# Fitting a helical minibinder to an Spx/MgsR regulator

A protein surface that mixes greasy and charged groups poses two chemical problems at once. A partner must cover the nonpolar atoms with side chains of matching shape, and it must do so without stranding nearby charges or backbone groups away from water. The site studied here, on an Spx/MgsR family transcriptional regulator from Eubacterium cellulosolvens, is such a surface, formed by a helix, neighboring strands and their loops.

Target sequence: MVKVYCDSECSTCRKALNWLDENRIDYTVIDIRENHPDEWTLRRWRKKSGLPLQRFFNTSSRRYREMGLSKKLQGMSEKEMYKLLASDGMLVSRPLVVTDHSVLAGFREAEWMNGEFDYLS

The binder has 77 residues and starts from this sequence: MKKYTREEVIKLYKEILAELEKESDPSPDDKAIESELLFFAKVMDSDDEEDEEFGHRQLRRLINRYARRAEERKKSQ

Predicted structure:
């Protein structure tokens, strides 16, 4: 089962869902604003993704820019980063794709083309 | 995927929502379908033509998935 955490106002999420439809991948959409991940979930997703934790931040958000996170993350511990992401769903990257085998953060077509998806025939 | 007109999509997603709202003990699957229908109903209700069209396409996808699952349940019985 492919789960896509999305924001209804996010144009990148629309592009990602169109890509999944074009590739005939079946998925379920989860509203990330109503269902943002807690710290335990983020730790599991980060491990499954193999990505640096910085990839889980929504760098295009106003909140991210106002907090100056592009610089502050460089000095922040991962423990602090997990707590920050868990406290504010607006800071969490979207779309987030969670499958049985992997986690993808943000819509990056090259990474998604290499993802393990169950395609509809 | 079955073709539905825009008018059929609007009618069907509302009928599905009404059926799900009557459920006194909804399953996890029922809750997921309801959440997605509501999500894309908001997208469809946009003044932006691209978002409105996208919402209609997504609602059509969900209607087809609902119908497919209903058919699969019949075959498993």
């Amino acid at each position: 089962m492919v789960k896509v955490y999305c924001d209804s106002e996010c144009s990148t999420c629309r592009k990602a869902l169109n890509w999944l439809d074009e590739n005939r991948i079946d998925y379920t959409v989860i509203d990330i604003r109503e269902n943002h991940p807690d710290e335990w979930t983020l730790r599991r997703w980060r491990k499954k993704s193999g990505l640096p934790l910085q990839r889980f931040f929504n760098t295009s958000s106003r909140r991210y820019r106002e907090m100056g996170l592009s610089k502050k993350l460089q000095g922040m511990s991962e423990k602090e980063m997990y707590k920050l992401l868990a406290s504010d769903g607006m800071l969490v990257s979207r779309p987030l794709v969670v499958t049985d085998h992997s986690v993808l953060a943000g819509f990056r077509e090259a990474e998604w083309m290499n993802g393990e998806f169950d395609y509809l025939s | 995927m079955k073709k539905y007109t825009r008018e059929e999509v609007i009618k069907l997603y509302k009928e599905i929502l009404a059926e799900l709202e009557k459920e006194s003990d909804p399953s996890p699957d029922d809750k997921a379908i309801e959440s997605e229908l509501l999500f894309f109903a908001k997208v469809m209700d946009s003044d932006d033509e691209e978002d409105e069209e996208f919402g209609h396409r997504q609602l059509r996808r969900l209607i087809n998935r609902y119908a497919r699952r209903a058919e699969e349940r019949k075959k498993s019985q």

All structures and binding outcomes here come from computer prediction, not from experiment.

At the start, the binder's second helix lays Phe39 and Phe40 against the target's Val29 and its surroundings, while Lys42 pairs with target Asp31. In the following loop, binder Glu50 and Asp51 form salt bridges with target Arg14. The third helix brings Phe54 to the target's helix and reaches target Asn18, Asp21, Asp26 and Tyr27 with polar side chains. Each trial mutates the binder and is judged against the best design so far.

## The strand edge and target Asp21

Trial 1 combines Leu17→Ala, Glu36→Gln and Gln58→Arg, and the result is predicted to bind more tightly. Binder position 17, in the first helix, has no steady target contact before or after. Gln36 does what the glutamate did, packing on target Thr28 and Val29 and hydrogen bonding to the Val29 backbone. Arg58 replaces hydrogen bonds to target Asp21 and Tyr27 with a salt bridge to the former and packing on the latter.

Nearby, binder Phe39 gains contact with target Leu17, while Glu50 loses its salt bridge to target Arg14. The new charge pair is a plausible source of the gain, although no mutation is tested alone. All three are carried forward.

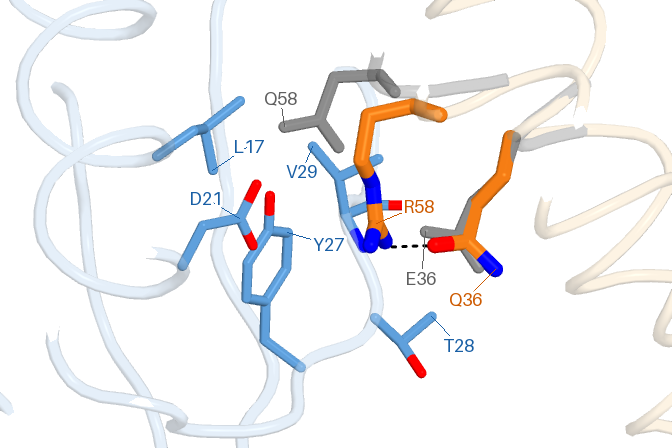
Glu36→Gln and Gln58→Arg near target Asp21, Tyr27, Thr28 and Val29, with old side chains in gray, new ones in orange and target residues in blue. Each close-up shows one of several predicted models, with close polar atoms joined by dashes; the text goes by what most predictions agree on, which may be fewer bonds.

## Binder Phe39 and the polar contacts around it

Trial 2 introduces Phe39→Leu, Asp51→Asn and Arg61→Lys, a set strongly disfavored by the calculation. Before the change, Phe39 spreads across target Cys6, Asp7, Ser8, Leu17, Val29 and Asp31. Binder Asp51 pairs with target Arg14, and binder Arg61 with target Asp21. The variant has no reliable placement on the target, so its new contacts are unknown. A smaller side chain at 39 and a lost charge at 51 could both contribute.

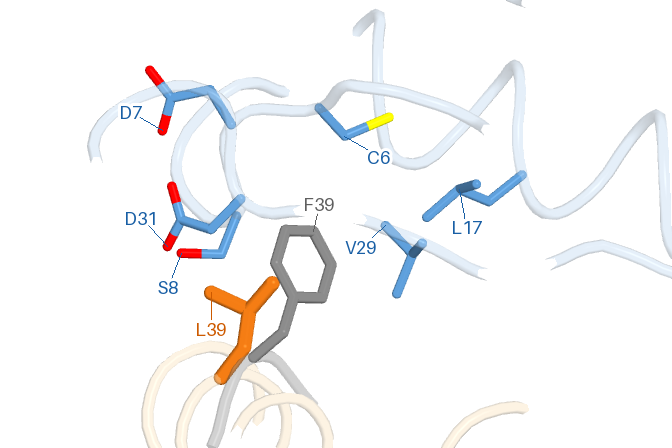
Phe39→Leu, overlaid on the earlier pose, with target Cys6, Ser8, Leu17 and Val29.

In trial 3, Phe39→Leu comes with Arg58→Leu, and the pair is predicted to diminish binding sharply. Again no dependable complex emerges. Leucine cannot replace the salt bridge from Arg58 to target Asp21, and at position 39 it offers less flat surface than a phenyl ring.

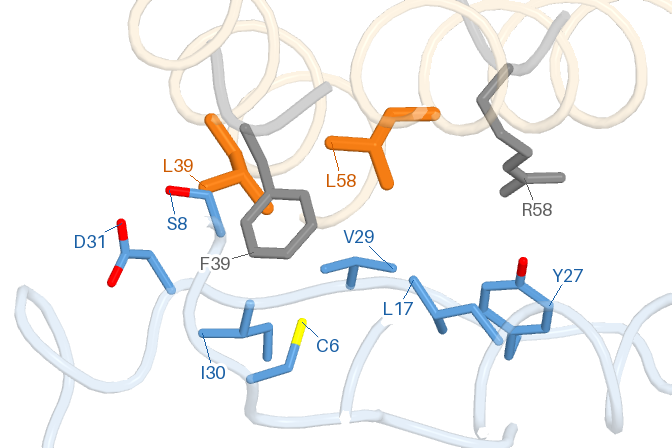
Phe39→Leu and Arg58→Leu, shown with target Cys6, Leu17, Tyr27 and Val29.

With Phe39→Leu, Arg58→Gly and Arg61→Tyr, the design of trial 4 is far less likely to bind, by the model. Its position on the target is uncertain. Both binder arginines that paired with target Asp21 are gone along with the phenyl ring, and glycine may also loosen the third helix.

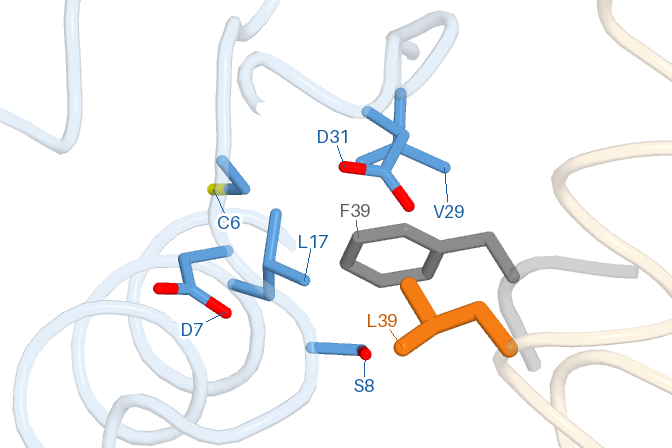
Phe39→Leu, superimposed on the earlier pose, near target Cys6, Asp7, Val29 and Asp31.

Trial 5 makes Phe39→Gln, Arg57→Lys and Arg61→Leu, which together are expected to hurt greatly. The model settles on no clear arrangement. Binder Arg57 only grazed target Asn18, so likelier causes are the polar amide replacing a well-packed ring and the loss of Arg61's pairing with target Asp21. None of the variants from trials 2 to 5 is kept, and their shared loss of Phe39 is suggestive without isolating its role.

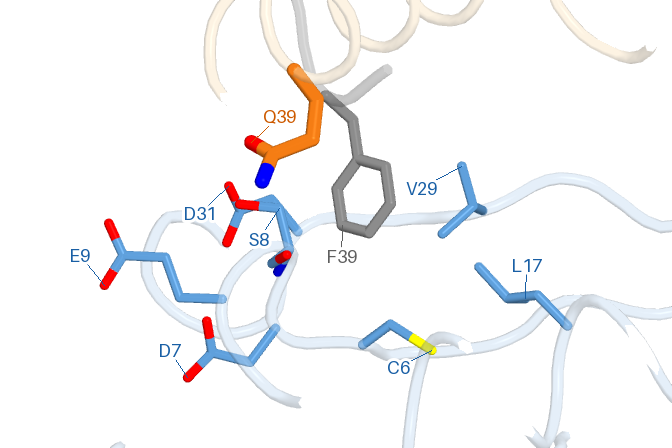
Phe39→Gln, placed on the earlier pose, among target Cys6, Ser8, Glu9 and Val29.

## The face of the target's helix

Trial 6 tests Phe54→Leu alone, and it is predicted to boost binding substantially. The phenylalanine, in the binder's third helix, packed on target Leu17 and Asn18. Leucine keeps both and adds target Arg14. Elsewhere, binder Phe40 now reaches target Tyr27, and binder Arg57 forms a salt bridge with target Asp21.

A compact, branched side chain apparently fits this helical face better than a rigid ring, letting its neighbors settle against the target. Leu54 joins the best design so far.

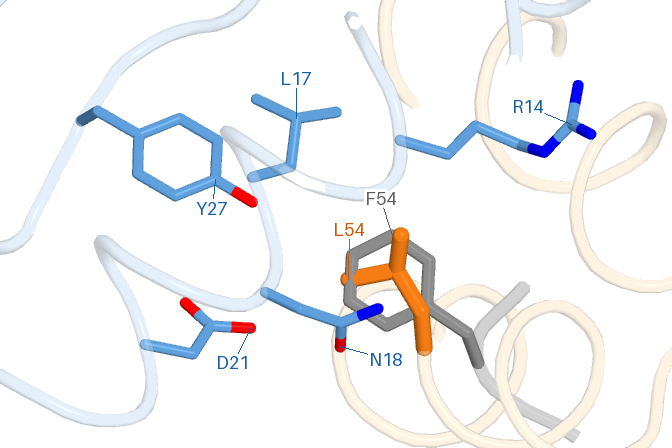
Phe54→Leu beside target Arg14, Leu17, Asn18 and Asp21.

Val43→Thr, Glu50→Ala and Asp51→His make up trial 7, and the variant is predicted to bind much more weakly. Binder Val43 touched target Ser8 and Arg14, whereas the more polar threonine touches only Ser8. Ala50 gives up the hydrogen bond that Glu50 made to target Asn18. His51 packs on Asn18 instead of forming a salt bridge with Arg14.

Binder Leu54 also moves off target Arg14 and Leu17 toward Glu22, and binder Phe40 loses target Leu17. Letting go of Arg14 at several points may explain the decline, which a salt bridge gained between binder Lys42 and target Asp31 does not offset.

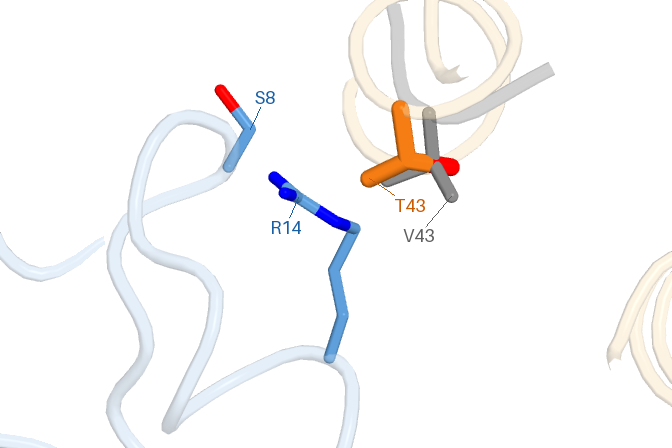
Val43→Thr next to target Ser8 and Arg14.

## Contacts along the binder's second helix

Trial 8 brings together Gln36→His, Glu50→Leu and Arg61→Val. The calculation disfavors them heavily and yields no trustworthy pose. Each original residue made a polar contact with the target: Gln36 with the Val29 backbone, Glu50 with Asn18, and Arg61 with Asp21. Leucine and valine cannot make such bonds, and histidine holds its polar atoms differently from glutamine, but the effects cannot be separated.

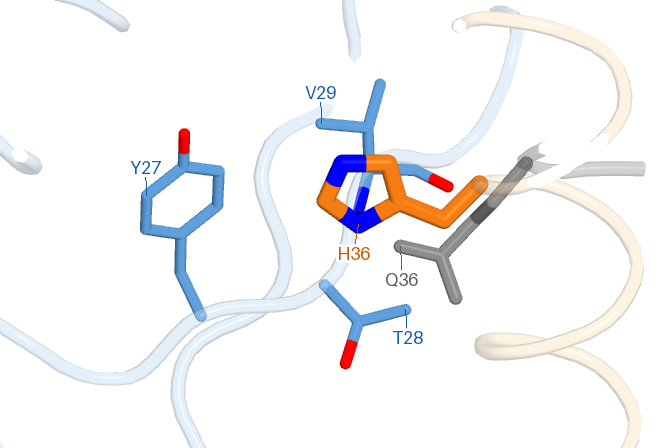
Gln36→His near target Tyr27, Thr28 and Val29.

Val43→Leu, the only mutation in trial 9, is expected to hurt considerably. Valine sat against target Ser8 and Arg14, and with leucine the complex is no longer well defined. Since both side chains are nonpolar, shape is the likely issue: the longer leucine may crowd a space that valine fits.

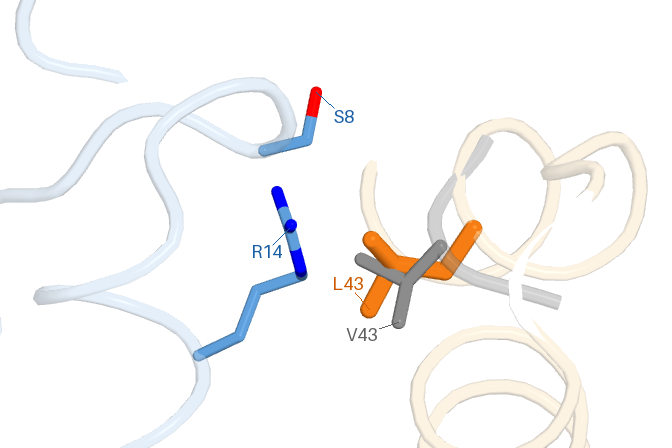
Val43→Leu with target Ser8 and Arg14.

Trial 10 pairs Gln36→Val with Arg57→Asn, making the design much less likely to bind, by the model. No convincing placement is found. Valine lacks the amide with which Gln36 can engage the target's strand edge. Asparagine is short and neutral, so it cannot reproduce Arg57's salt bridge to target Asp21 and may not reach target Asn18.

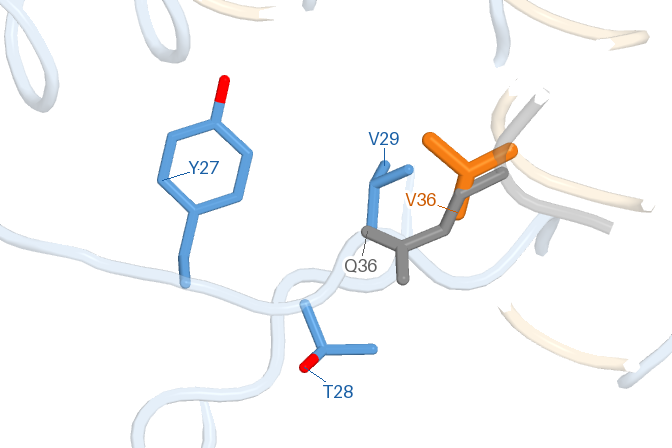
Gln36→Val, overlaid on the earlier pose, by target Tyr27, Thr28 and Val29.

In trial 11, Asp30→Leu is predicted to diminish binding markedly. Neither side chain at this position in the binder's second helix touches the target steadily, so contacts do not explain the result. Aspartate often stabilizes the start of a helix, and an effect on the binder's own fold is one possibility.

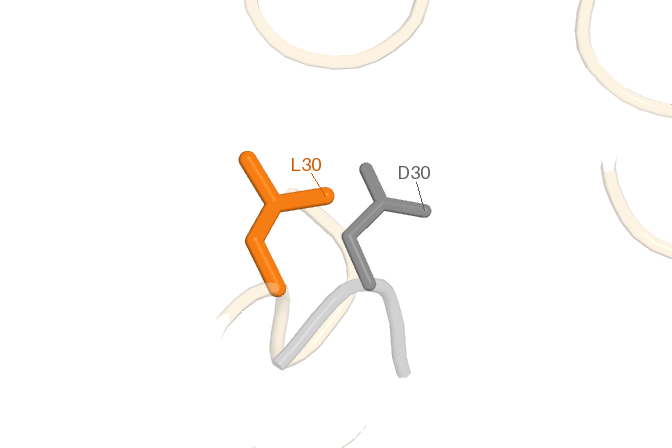
Asp30→Leu, with no target residue close enough to be drawn.

Trial 12 makes the single mutation Phe39→Gly, which is strongly disfavored by the calculation. The ring that lay across target Cys6, Leu17, Val29 and their neighbors is removed, and the binder has no clear resting place. This isolates position 39 and supports a major role for its packing, though glycine's flexibility may add to the cost.

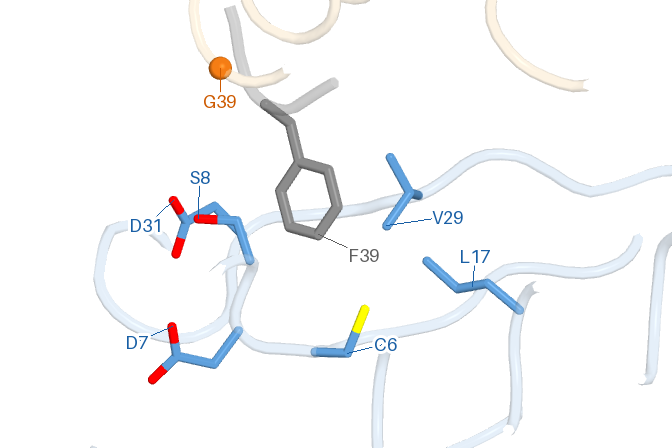
Phe39→Gly, superimposed on the earlier pose, with target Cys6, Ser8, Leu17 and Val29.

## The binder's C-terminus

Ser76→Ala, in trial 13, leaves predicted binding about the same. The position lies at the far end of the third helix, where neither residue makes steady contact with the target, so removing a hydroxyl probably matters little. Ser76 stays.

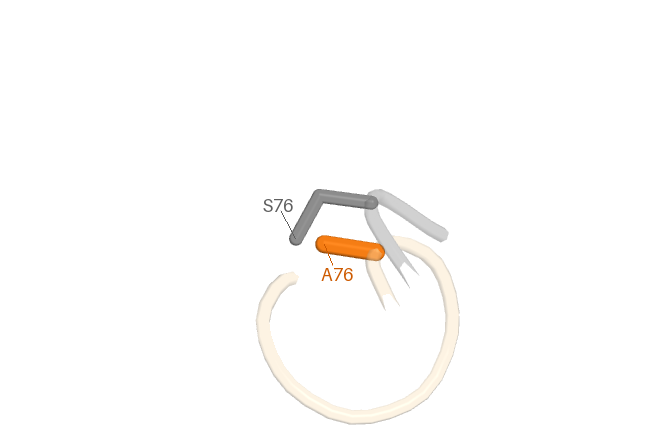
Ser76→Ala, with no target residue near enough to appear.

## The surface around target Val29

Trial 14 introduces Phe40→Arg, and this design is predicted to bind far more weakly. Binder Phe40 covered target Leu17, Tyr27 and Val29, a largely hydrophobic cluster. The arginine variant cannot be placed with confidence, plausibly because a charged group is costly to bury against these side chains.

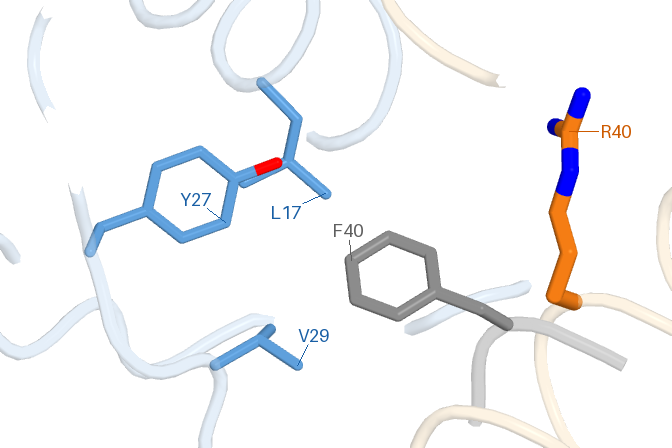
Phe40→Arg, placed on the earlier pose, facing target Leu17, Tyr27 and Val29.

Gln36→Phe follows in trial 15 and is expected to hurt a great deal. Packing on target Thr28 and Val29 and the hydrogen bond to the Val29 backbone give way to an unresolved complex. A phenyl ring is bulkier and has no polar group to offer a strand edge. Together with the histidine and valine variants, this suggests that position 36 needs a flexible side chain with a polar tip.

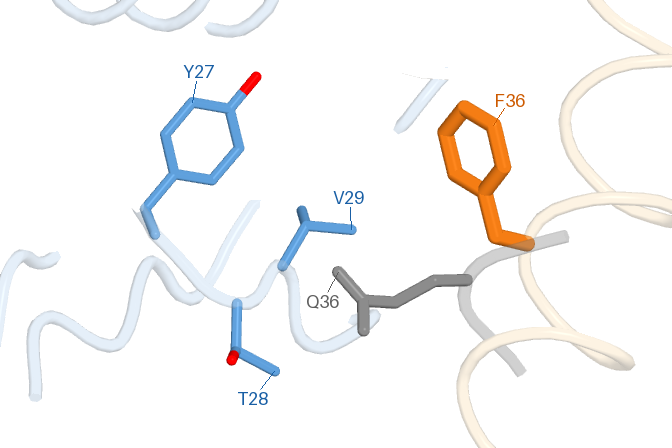
Gln36→Phe alongside target Tyr27, Thr28 and Val29.

## The loop facing target Arg14

Trial 16 combines Arg6→Lys and Glu50→Val, and the calculation favors the pair. Position 6, in the binder's first helix, has no steady target contact with either residue. Val50 gives up the hydrogen bond to target Asn18 and only brushes target Arg14. Binder Asp51 loses its salt bridge to Arg14, but binder Ser46 now packs on that arginine and hydrogen bonds to it, and binder Asp48 pairs with it in the resulting complex. Binder Lys42 gains a salt bridge to target Asp31, while Phe40 loses target Leu17.

The gain may come from a rearranged loop, though neither mutation can be credited alone. Alanine and leucine at position 50 appeared only alongside other interface changes, so those trials do not show that Glu50 is needed. Both mutations are kept.

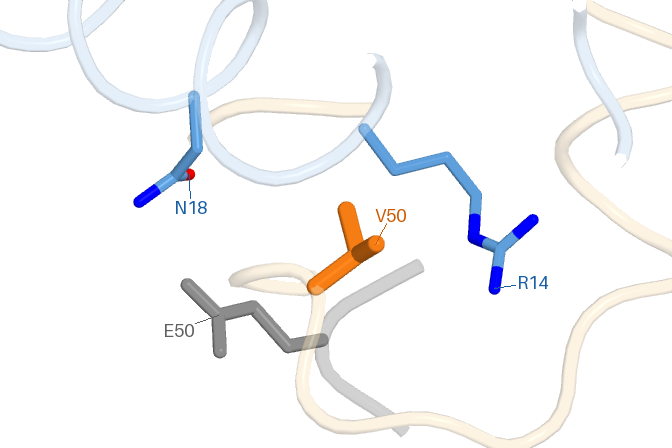
Glu50→Val near target Arg14 and Asn18.

## What the site asks of a binder

The design from trial 16 is the best overall. It carries Arg6→Lys, Leu17→Ala, Glu36→Gln, Glu50→Val, Phe54→Leu and Gln58→Arg, has a confidently modelled interface, and is predicted to bind far more tightly than the starting design.

Final sequence: MKKYTKEEVIKLYKEIAAELEKESDPSPDDKAIESQLLFFAKVMDSDDEVDEELGHRRLRRLINRYARRAEERKKSQ

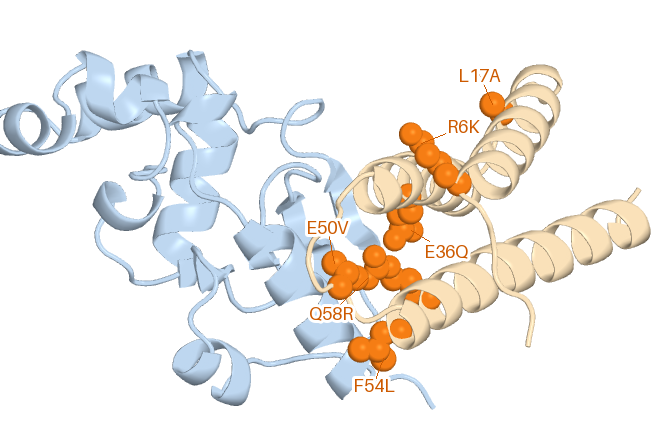
The whole final complex, with the target in pale blue, the binder in pale orange and side chains that differ from the start as orange spheres.

The predictions favor a nonpolar center of closely matched shape. Binder Phe39 covers the patch around target Cys6, Leu17 and Val29, Phe40 lies on target Tyr27 and Val29, and the small Val43 fits against target Ser8 and Arg14. At position 54 they prefer leucine to phenylalanine, with the leucine finally resting on target Asp21 and Glu22.

Around that center, the favored designs supply polar partners. Binder Gln36 bonds to the target's Val29 backbone, and binder Lys42, Arg58 and Arg65 pair with target Asp31, Asp21 and Asp26, respectively. Target Arg14 is met by a hydroxyl and a carboxylate from the binder's loop, although the residues serving it vary between designs.

The predictions argue against losing the ring at binder position 39, placing arginine at 40, lengthening the side chain at 43, or putting a purely nonpolar one at 36. They also favor keeping Asp30, despite its lack of steady target contact, and, less certainly, the arginines around target Asp21, which were removed only together with other residues.